# A minibinder along a strand of DNA polymerase III PolC

The binder covers an exposed β-strand of its target, DNA polymerase III polC-type, along with part of a neighboring helix. This surface mixes charged and aromatic side chains, and it offers backbone hydrogen bonds to the third strand of the 63-residue minibinder.

Target sequence: MNFIAMDFETANHYPESACSLALVMVRNNKIVDRFYTVINPQMPFDASNIEVHQITAEDVKTAPTMAEVWPKIKDLYQPGMLVAAHNARFDTSVMRQSLARYNIQEPHYLVIDTLATSKIFEPDLPNHKLDTVSDALNVELWHHHNALSDSEACAGILINQNKEFGDEAIKNLIYQI

Starting binder: MTKFEQEAERIRQELQVKHPDMTVEVDSIVEKGEILHINFRLSSDKGVIHITRFLEIADVLAQ

In silico complex, binder last:
Amino acid sequence: MNFIAMDFETANHYPESACSLALVMVRNNKIVDRFYTVINPQMPFDASNIEVHQITAEDVKTAPTMAEVWPKIKDLYQPGMLVAAHNARFDTSVMRQSLARYNIQEPHYLVIDTLATSKIFEPDLPNHKLDTVSDALNVELWHHHNALSDSEACAGILINQNKEFGDEAIKNLIYQI
Amino acid sequence: MTKFEQEAERIRQELQVKHPDMTVEVDSIVEKGEILHINFRLSSDKGVIHITRFLEIADVLAQ
Repeated sequence: MNFIAMDFETANHYPESACSLALVMVRNNKIVDRFYTVINPQMPFDASNIEVHQITAEDVKTAPTMAEVWPKIKDLYQPGMLVAAHNARFDTSVMRQSLARYNIQEPHYLVIDTLATSKIFEPDLPNHKLDTVSDALNVELWHHHNALSDSEACAGILINQNKEFGDEAIKNLIYQI
Repeated sequence: MTKFEQEAERIRQELQVKHPDMTVEVDSIVEKGEILHINFRLSSDKGVIHITRFLEIADVLAQ
């Protein structure tokens, strides 16, 4: 299975406030590349968000804006590209709104939500949070709420589900942006 | 230079061509099991981007 797993962190409750992005590229069910940056959201940081992900306004003061990041990654977001995220409504909203802030048109791509897949394939868990599903599937999550760790765990979940249930079961859960 | 360092330099040059607006440096080369992790730091006056390439050690040594 070929896909990218994405994870955003946000500075505040507005979806356009992306302050970090990690991408994990998977080819033939193997992680082959990883991209990471902090992002200057040009917006304030809420203390509750900092408490969760430990990224501060000082950490991003000289970081690229989303408009400066986008040219480096836009070729990954094409109609045939599968993009995975855990709770993908969040990450796709952050992508759309962070780009829209700079008058950049939302890209078209395929999406799979590992929150949704885990509810179907691992239905007997107490919840389907990333850490719970990672534990159940023996997928490493070395630092939850870190974009690198979270995106790697998301990739590991989907790889595990693809090996167990096959391509047809996964294909039924893919939707288009 | 080791085979790992030679491979890292080849990838650095590839990344440098793709990102002419940034300075591409090999940050570290780490072995984890059978996988080689090559970490790159791409920097400019606009900040820092990190890229990691994951390679099978056997493939690198066979080159």

All structures and binding effects described here are computed rather than measured. Each variant makes replacements in the running best binder, initially the starting design.

## The paired strands

Variant 1 combines Lys46Asn and His50Tyr. Binder Lys46, in a loop, forms a salt bridge with target Glu68, while His50 rests against target Tyr36 and pairs with its backbone. The predicted effect is negative. The model cannot place the binder reliably, so the lost charge pair is only a possible cause.

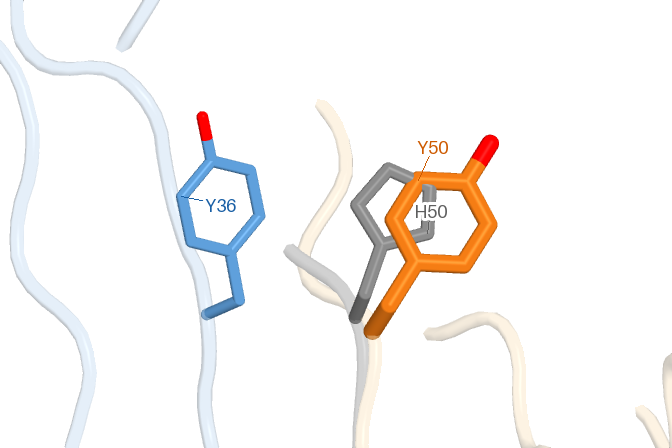
His50Tyr beside target Tyr36, with the old side chain gray, the new one orange and the target blue. In every panel, a dashed line is a polar contact in that particular model; the text follows the consensus of the predictions, so the two can differ.

Variant 2 makes His50Met, opposite target Tyr36, and Phe54Val. Binder Phe54 lies across target Ile31, Val32, Asp33 and Arg34, pairing with the Val32 backbone. This design is predicted to bind much more weakly. Its placement is uncertain, but valine may be too small to cover that stretch.

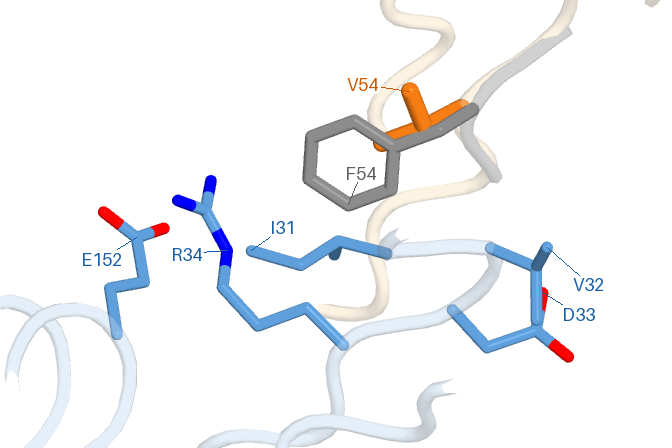
Phe54Val, overlaid on the earlier pose, with target Ile31 to Arg34 and Glu152.

Variant 3 introduces Ile49His and Ile51Asp. Binder Ile49 leans on target Phe35, and Ile51 grazes target Arg34 and Phe35. The pair comes out far behind in the prediction. No dependable complex emerges, plausibly because polar groups suit the hydrophobic Phe35 ring poorly.

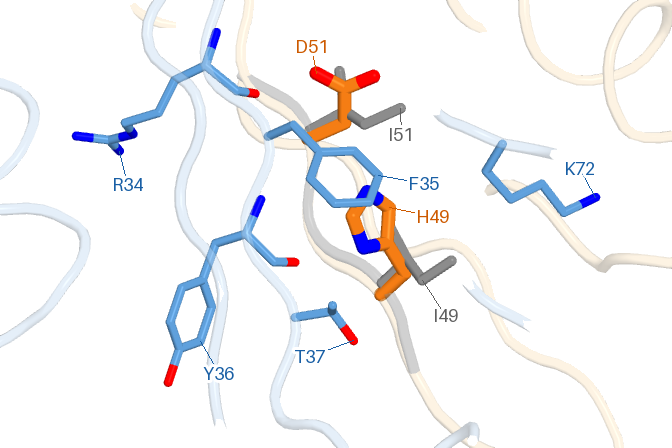
Ile49His and Ile51Asp, overlaid on the earlier pose, with target Arg34 to Thr37 and Lys72.

Variant 4 pairs Asp27Glu, at a first-strand position without lasting target contact, with Ile49Phe, where isoleucine meets only target Phe35. The change is computed to be strongly favorable, and both replacements enter the running best. Binder Phe49 keeps that contact and also reaches target Thr37, Pro64, Val69 and Lys72. Since binder Glu27 still makes no steady contact, the likely cause is the ring filling space between the target's strand and helix.

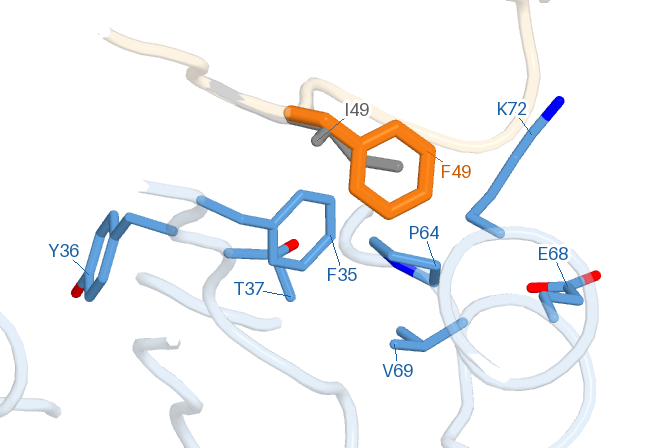
Ile49Phe among target Phe35, Thr37, Pro64, Val69 and Lys72.

Variant 5 applies Phe49Ile in that pocket and His50Tyr against target Tyr36. By the model, it is far less likely to bind. Tyrosine keeps the histidine's contacts, whereas isoleucine reaches only target Phe35, which suggests that the emptied pocket is the main cost.

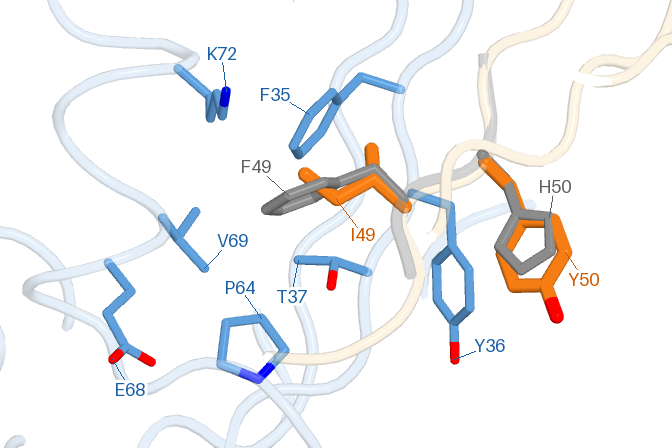
Phe49Ile and His50Tyr with target Phe35, Tyr36, Thr37, Pro64, Val69 and Lys72.

Variant 6 carries Phe49Ser and Phe54Met, changing the pocket ring and the ring over target Ile31 to Arg34. The predicted effect is strongly negative. The binding arrangement is unresolved, perhaps because two broad hydrophobic contacts shrink at once.

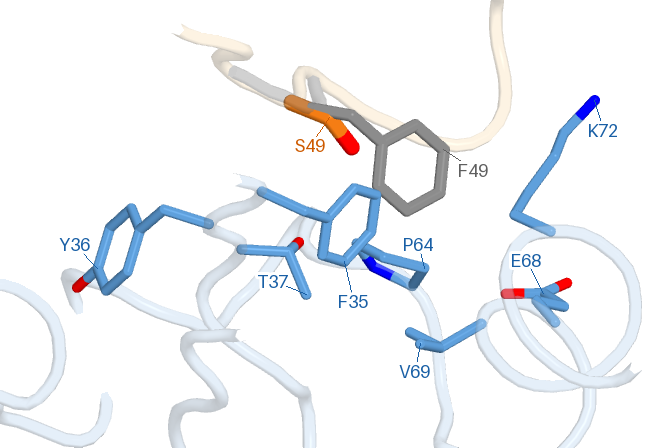
Phe49Ser, overlaid on the earlier pose, with target Phe35, Thr37, Pro64, Val69 and Lys72.

## The binder's loop and third strand

Variant 7 makes Lys46His and Phe54Ile. In the running best, Lys46 only brushes target Thr62 to Pro64 and Glu68, while Phe54 spans target Ile31 to Arg34. Predicted binding is about the same, and neither replacement is kept. Binder His46 lies against target Glu68 and hydrogen-bonds to it, while Ile54 keeps the ring's contacts except target Asp33. A small gain may offset a small loss.

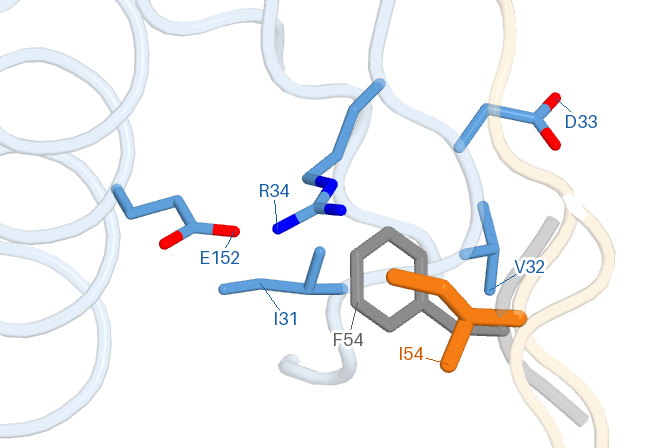
Phe54Ile with target Ile31 to Arg34 and Glu152.

Variant 8 introduces Lys46Leu, at the light contact with target Glu68, and Phe49Leu, in the pocket by target Phe35. It is predicted to bind far more weakly. The model settles on no clear arrangement. Leucine is hydrophobic, but probably lacks the reach and flat face of the ring at position 49.

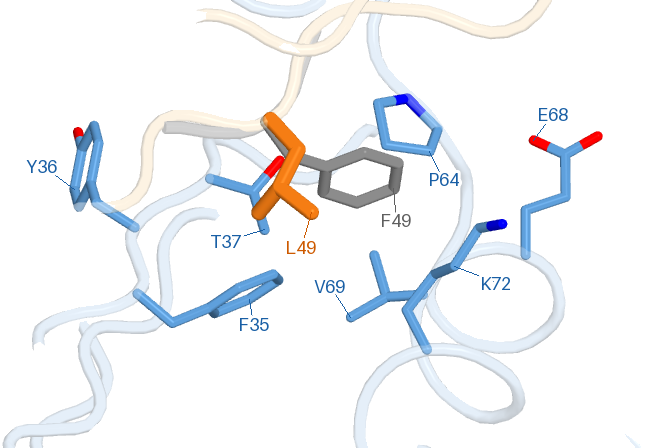
Phe49Leu, overlaid on the earlier pose, with target Phe35, Thr37, Pro64, Val69 and Lys72.

Variant 9 joins Gly47Trp with Arg53Asp. Binder Gly47 skims target Thr62 and Pro64, and Arg53 forms a salt bridge with target Asp33. The result is computed to be highly unfavorable, with no trustworthy placement. Tryptophan could crowd the target loop, and the new aspartate could repel Asp33.

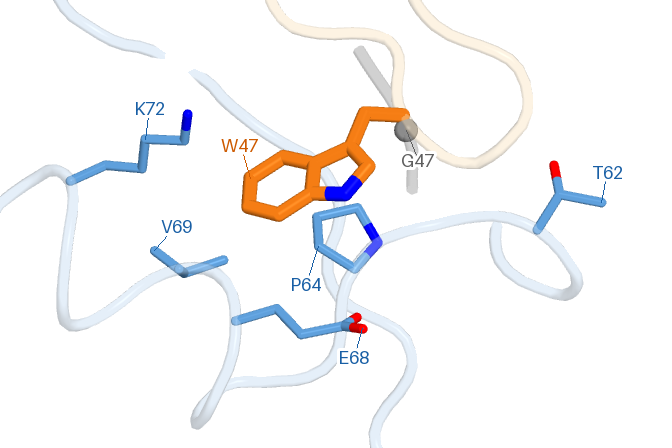
Gly47Trp near target Thr62, Pro64, Glu68, Val69 and Lys72.

Variant 10 has His50Tyr, opposite target Tyr36, and Glu56Pro, where glutamate forms a salt bridge with target Lys30. The prediction puts it far behind. Binder Tyr50 preserves the existing contacts, but Pro56 has no steady partner. The lost salt bridge and proline's poor fit in strands are likely causes, though tyrosine may contribute.

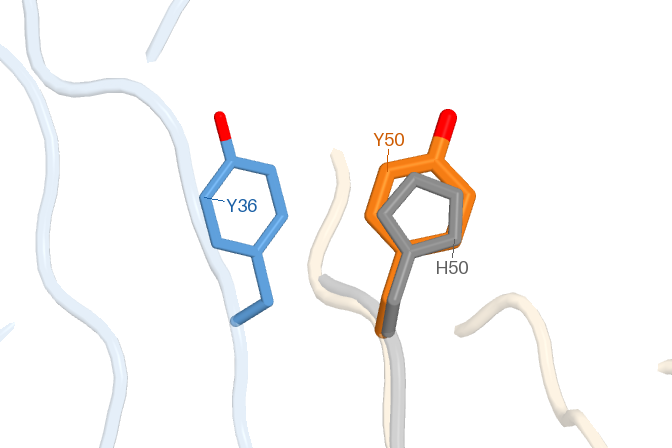
His50Tyr beside target Tyr36.

Variant 11 makes Phe54Gln and Glu56Gln, altering the ring over target Ile31 to Arg34 and the charge paired with target Lys30. Binding is much less likely, by the model. No reliable complex is available to inspect, but glutamine would supply neither an aromatic surface nor a negative charge.

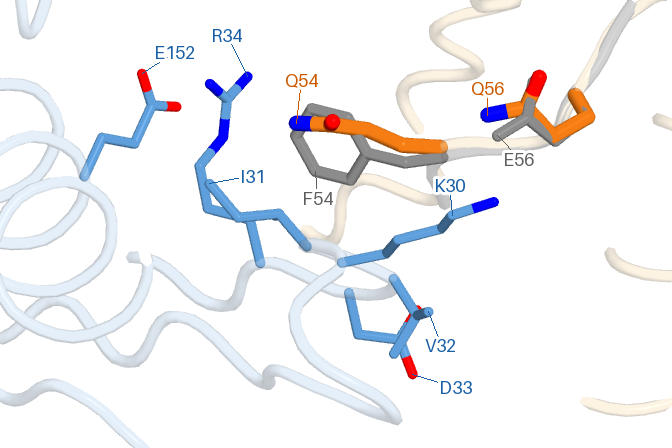
Phe54Gln and Glu56Gln, overlaid on the earlier pose, with target Lys30 to Arg34 and Glu152.

Variant 12 combines His19Asn, at a loop position that grazes target Lys72, with His50Leu, against target Tyr36. It comes out about level in the prediction, so the running best stands. Binder Asn19 gains a hydrogen bond to Lys72, and Leu50 retains both the packing and the backbone bond with Tyr36. Histidine itself therefore seems dispensable at position 50.

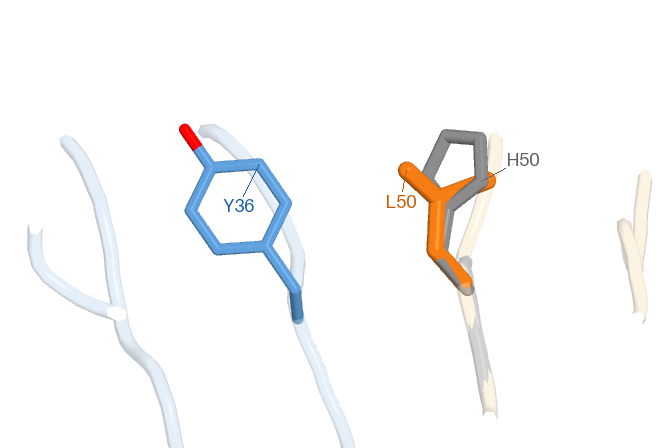
His50Leu beside target Tyr36.

Variant 13 introduces Ile51Tyr and Thr52Tyr. Binder Ile51 lightly contacts target Asp33 to Phe35, while Thr52 sits against target Arg34, with backbone pairing and a further hydrogen bond. The predicted effect is large and negative. The binder's position is uncertain; two bulky rings may keep the strands apart.

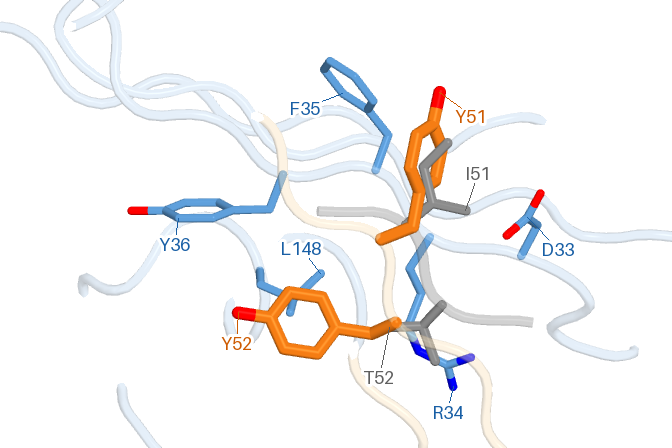
Thr52Tyr and Ile51Tyr with target Asp33 to Tyr36 and Leu148.

## The supporting fold and the contact face

Variant 14 makes Val17Ala in the binder's first helix and Phe40His in its second strand. Neither original residue contacts the target consistently. The design is predicted to bind more tightly and becomes the running best with both replacements. The new residues also lack steady target contacts, so the interface does not explain the gain.

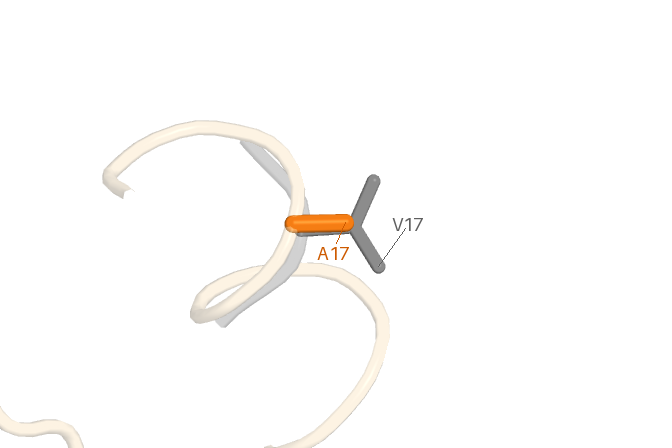
Val17Ala, with no target residue near enough to draw.

Variant 15 pairs Met22Arg, at a loop position brushing target Lys72, with Phe54Met, over target Ile31 to Arg34. It is computed to be very unfavorable, and its docking is unresolved. Arginine may repel Lys72, and flexible methionine may cover the strand less well than a ring.

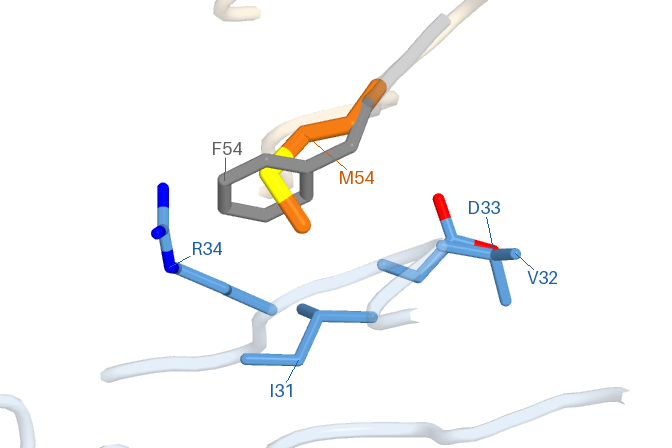
Phe54Met with target Ile31 to Arg34.

Variant 16 carries Ile51Asn and Phe54Ile. Binder Ile51 now rests on target Phe35, and Phe54 still spans target Ile31 to Arg34. This variant comes out behind in the prediction. Binder Asn51 only skims target Met25 and Asp33 to Phe35, and Ile54 loses target Asp33, although Lys46 regains its salt bridge with target Glu68. Because Phe54Ile appears in the neutral variant 7, reduced hydrophobic contact at position 51 is the likelier cause.

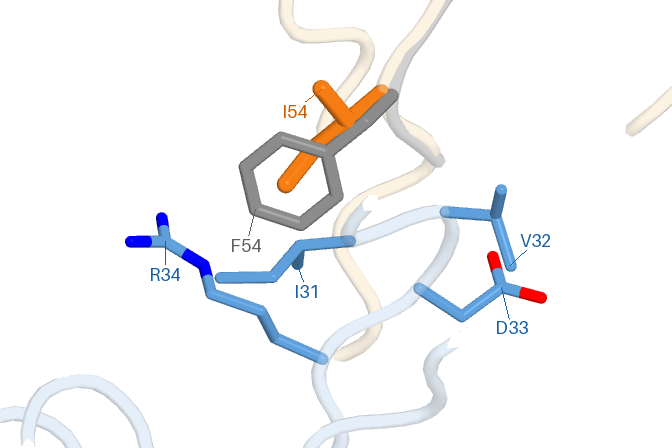
Phe54Ile with target Ile31 to Arg34.

Variant 17 makes Lys46Val, where lysine grazes target Thr62 to Pro64 and Glu68, and Phe54Tyr, over target Ile31 to Arg34. The predicted effect is positive, and both replacements join the running best. Binder Val46 settles against Glu68, while Tyr54 keeps the ring's contacts and adds hydrogen bonds to target Arg34 and Glu152. A hydroxyl plausibly suits those charged neighbors, but either replacement could account for the gain.

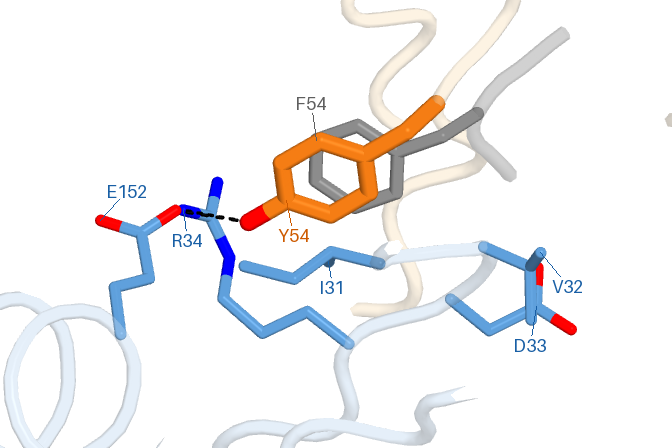
Phe54Tyr with target Ile31 to Arg34 and Glu152.

Variant 18 combines Phe49Ile, in the pocket by target Phe35, with His50Leu, against target Tyr36. It is predicted to bind much more weakly, and the model finds no convincing placement. Since His50Leu is tolerated in variant 12, losing the pocket ring is the more probable cause.

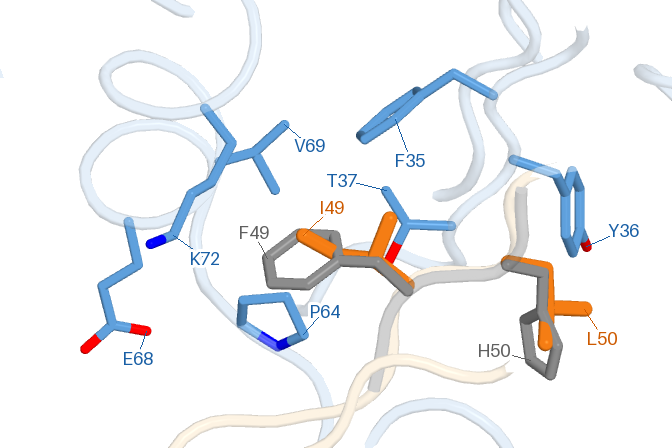
Phe49Ile and His50Leu with target Phe35, Tyr36, Thr37, Pro64, Val69 and Lys72.

## The whole interface

Variant 17 is the overall best, with a confidently modelled interface and a prediction far ahead of the start. It carries Val17Ala, Asp27Glu, Phe40His, Lys46Val, Ile49Phe and Phe54Tyr.

Final binder: MTKFEQEAERIRQELQAKHPDMTVEVESIVEKGEILHINHRLSSDVGVFHITRYLEIADVLAQ

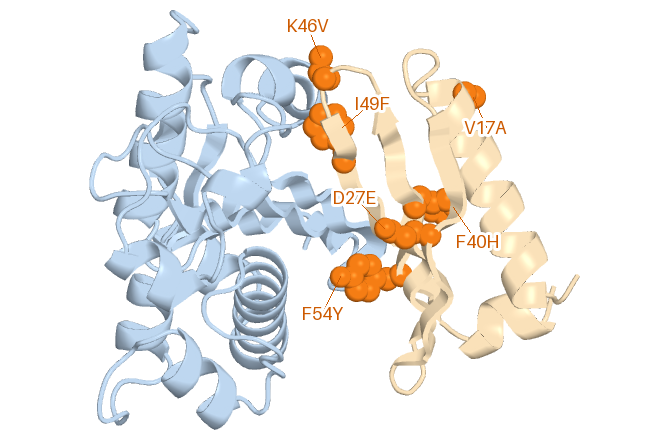
The final complex, with the target pale blue, the binder pale orange and side chains that differ from the start as orange spheres.

The predictions favor a binder strand whose positions 48, 50, 52 and 54 make backbone hydrogen bonds to target Thr37, Tyr36, Arg34 and Val32, respectively. Aromatic side chains appear to anchor it: phenylalanine at 49 between the target's strand and helix, and tyrosine at 54 within reach of target Arg34 and Glu152. The favored binder also has hydrophobic isoleucine at 51, compact threonine at 52, and salt bridges from Asp21 to target Lys72 and from Arg53 to target Asp33. Positions 46 and 50 seem to allow some variety.

Because replacements come in pairs, individual warnings remain inferences. The predictions disfavor smaller or polar residues at 49, polar residues at 51, added bulk at 47, 51 and 52, and a negative charge at 53. They also weigh against valine, methionine or glutamine at 54, tyrosine at 50, and giving up glutamate at 56.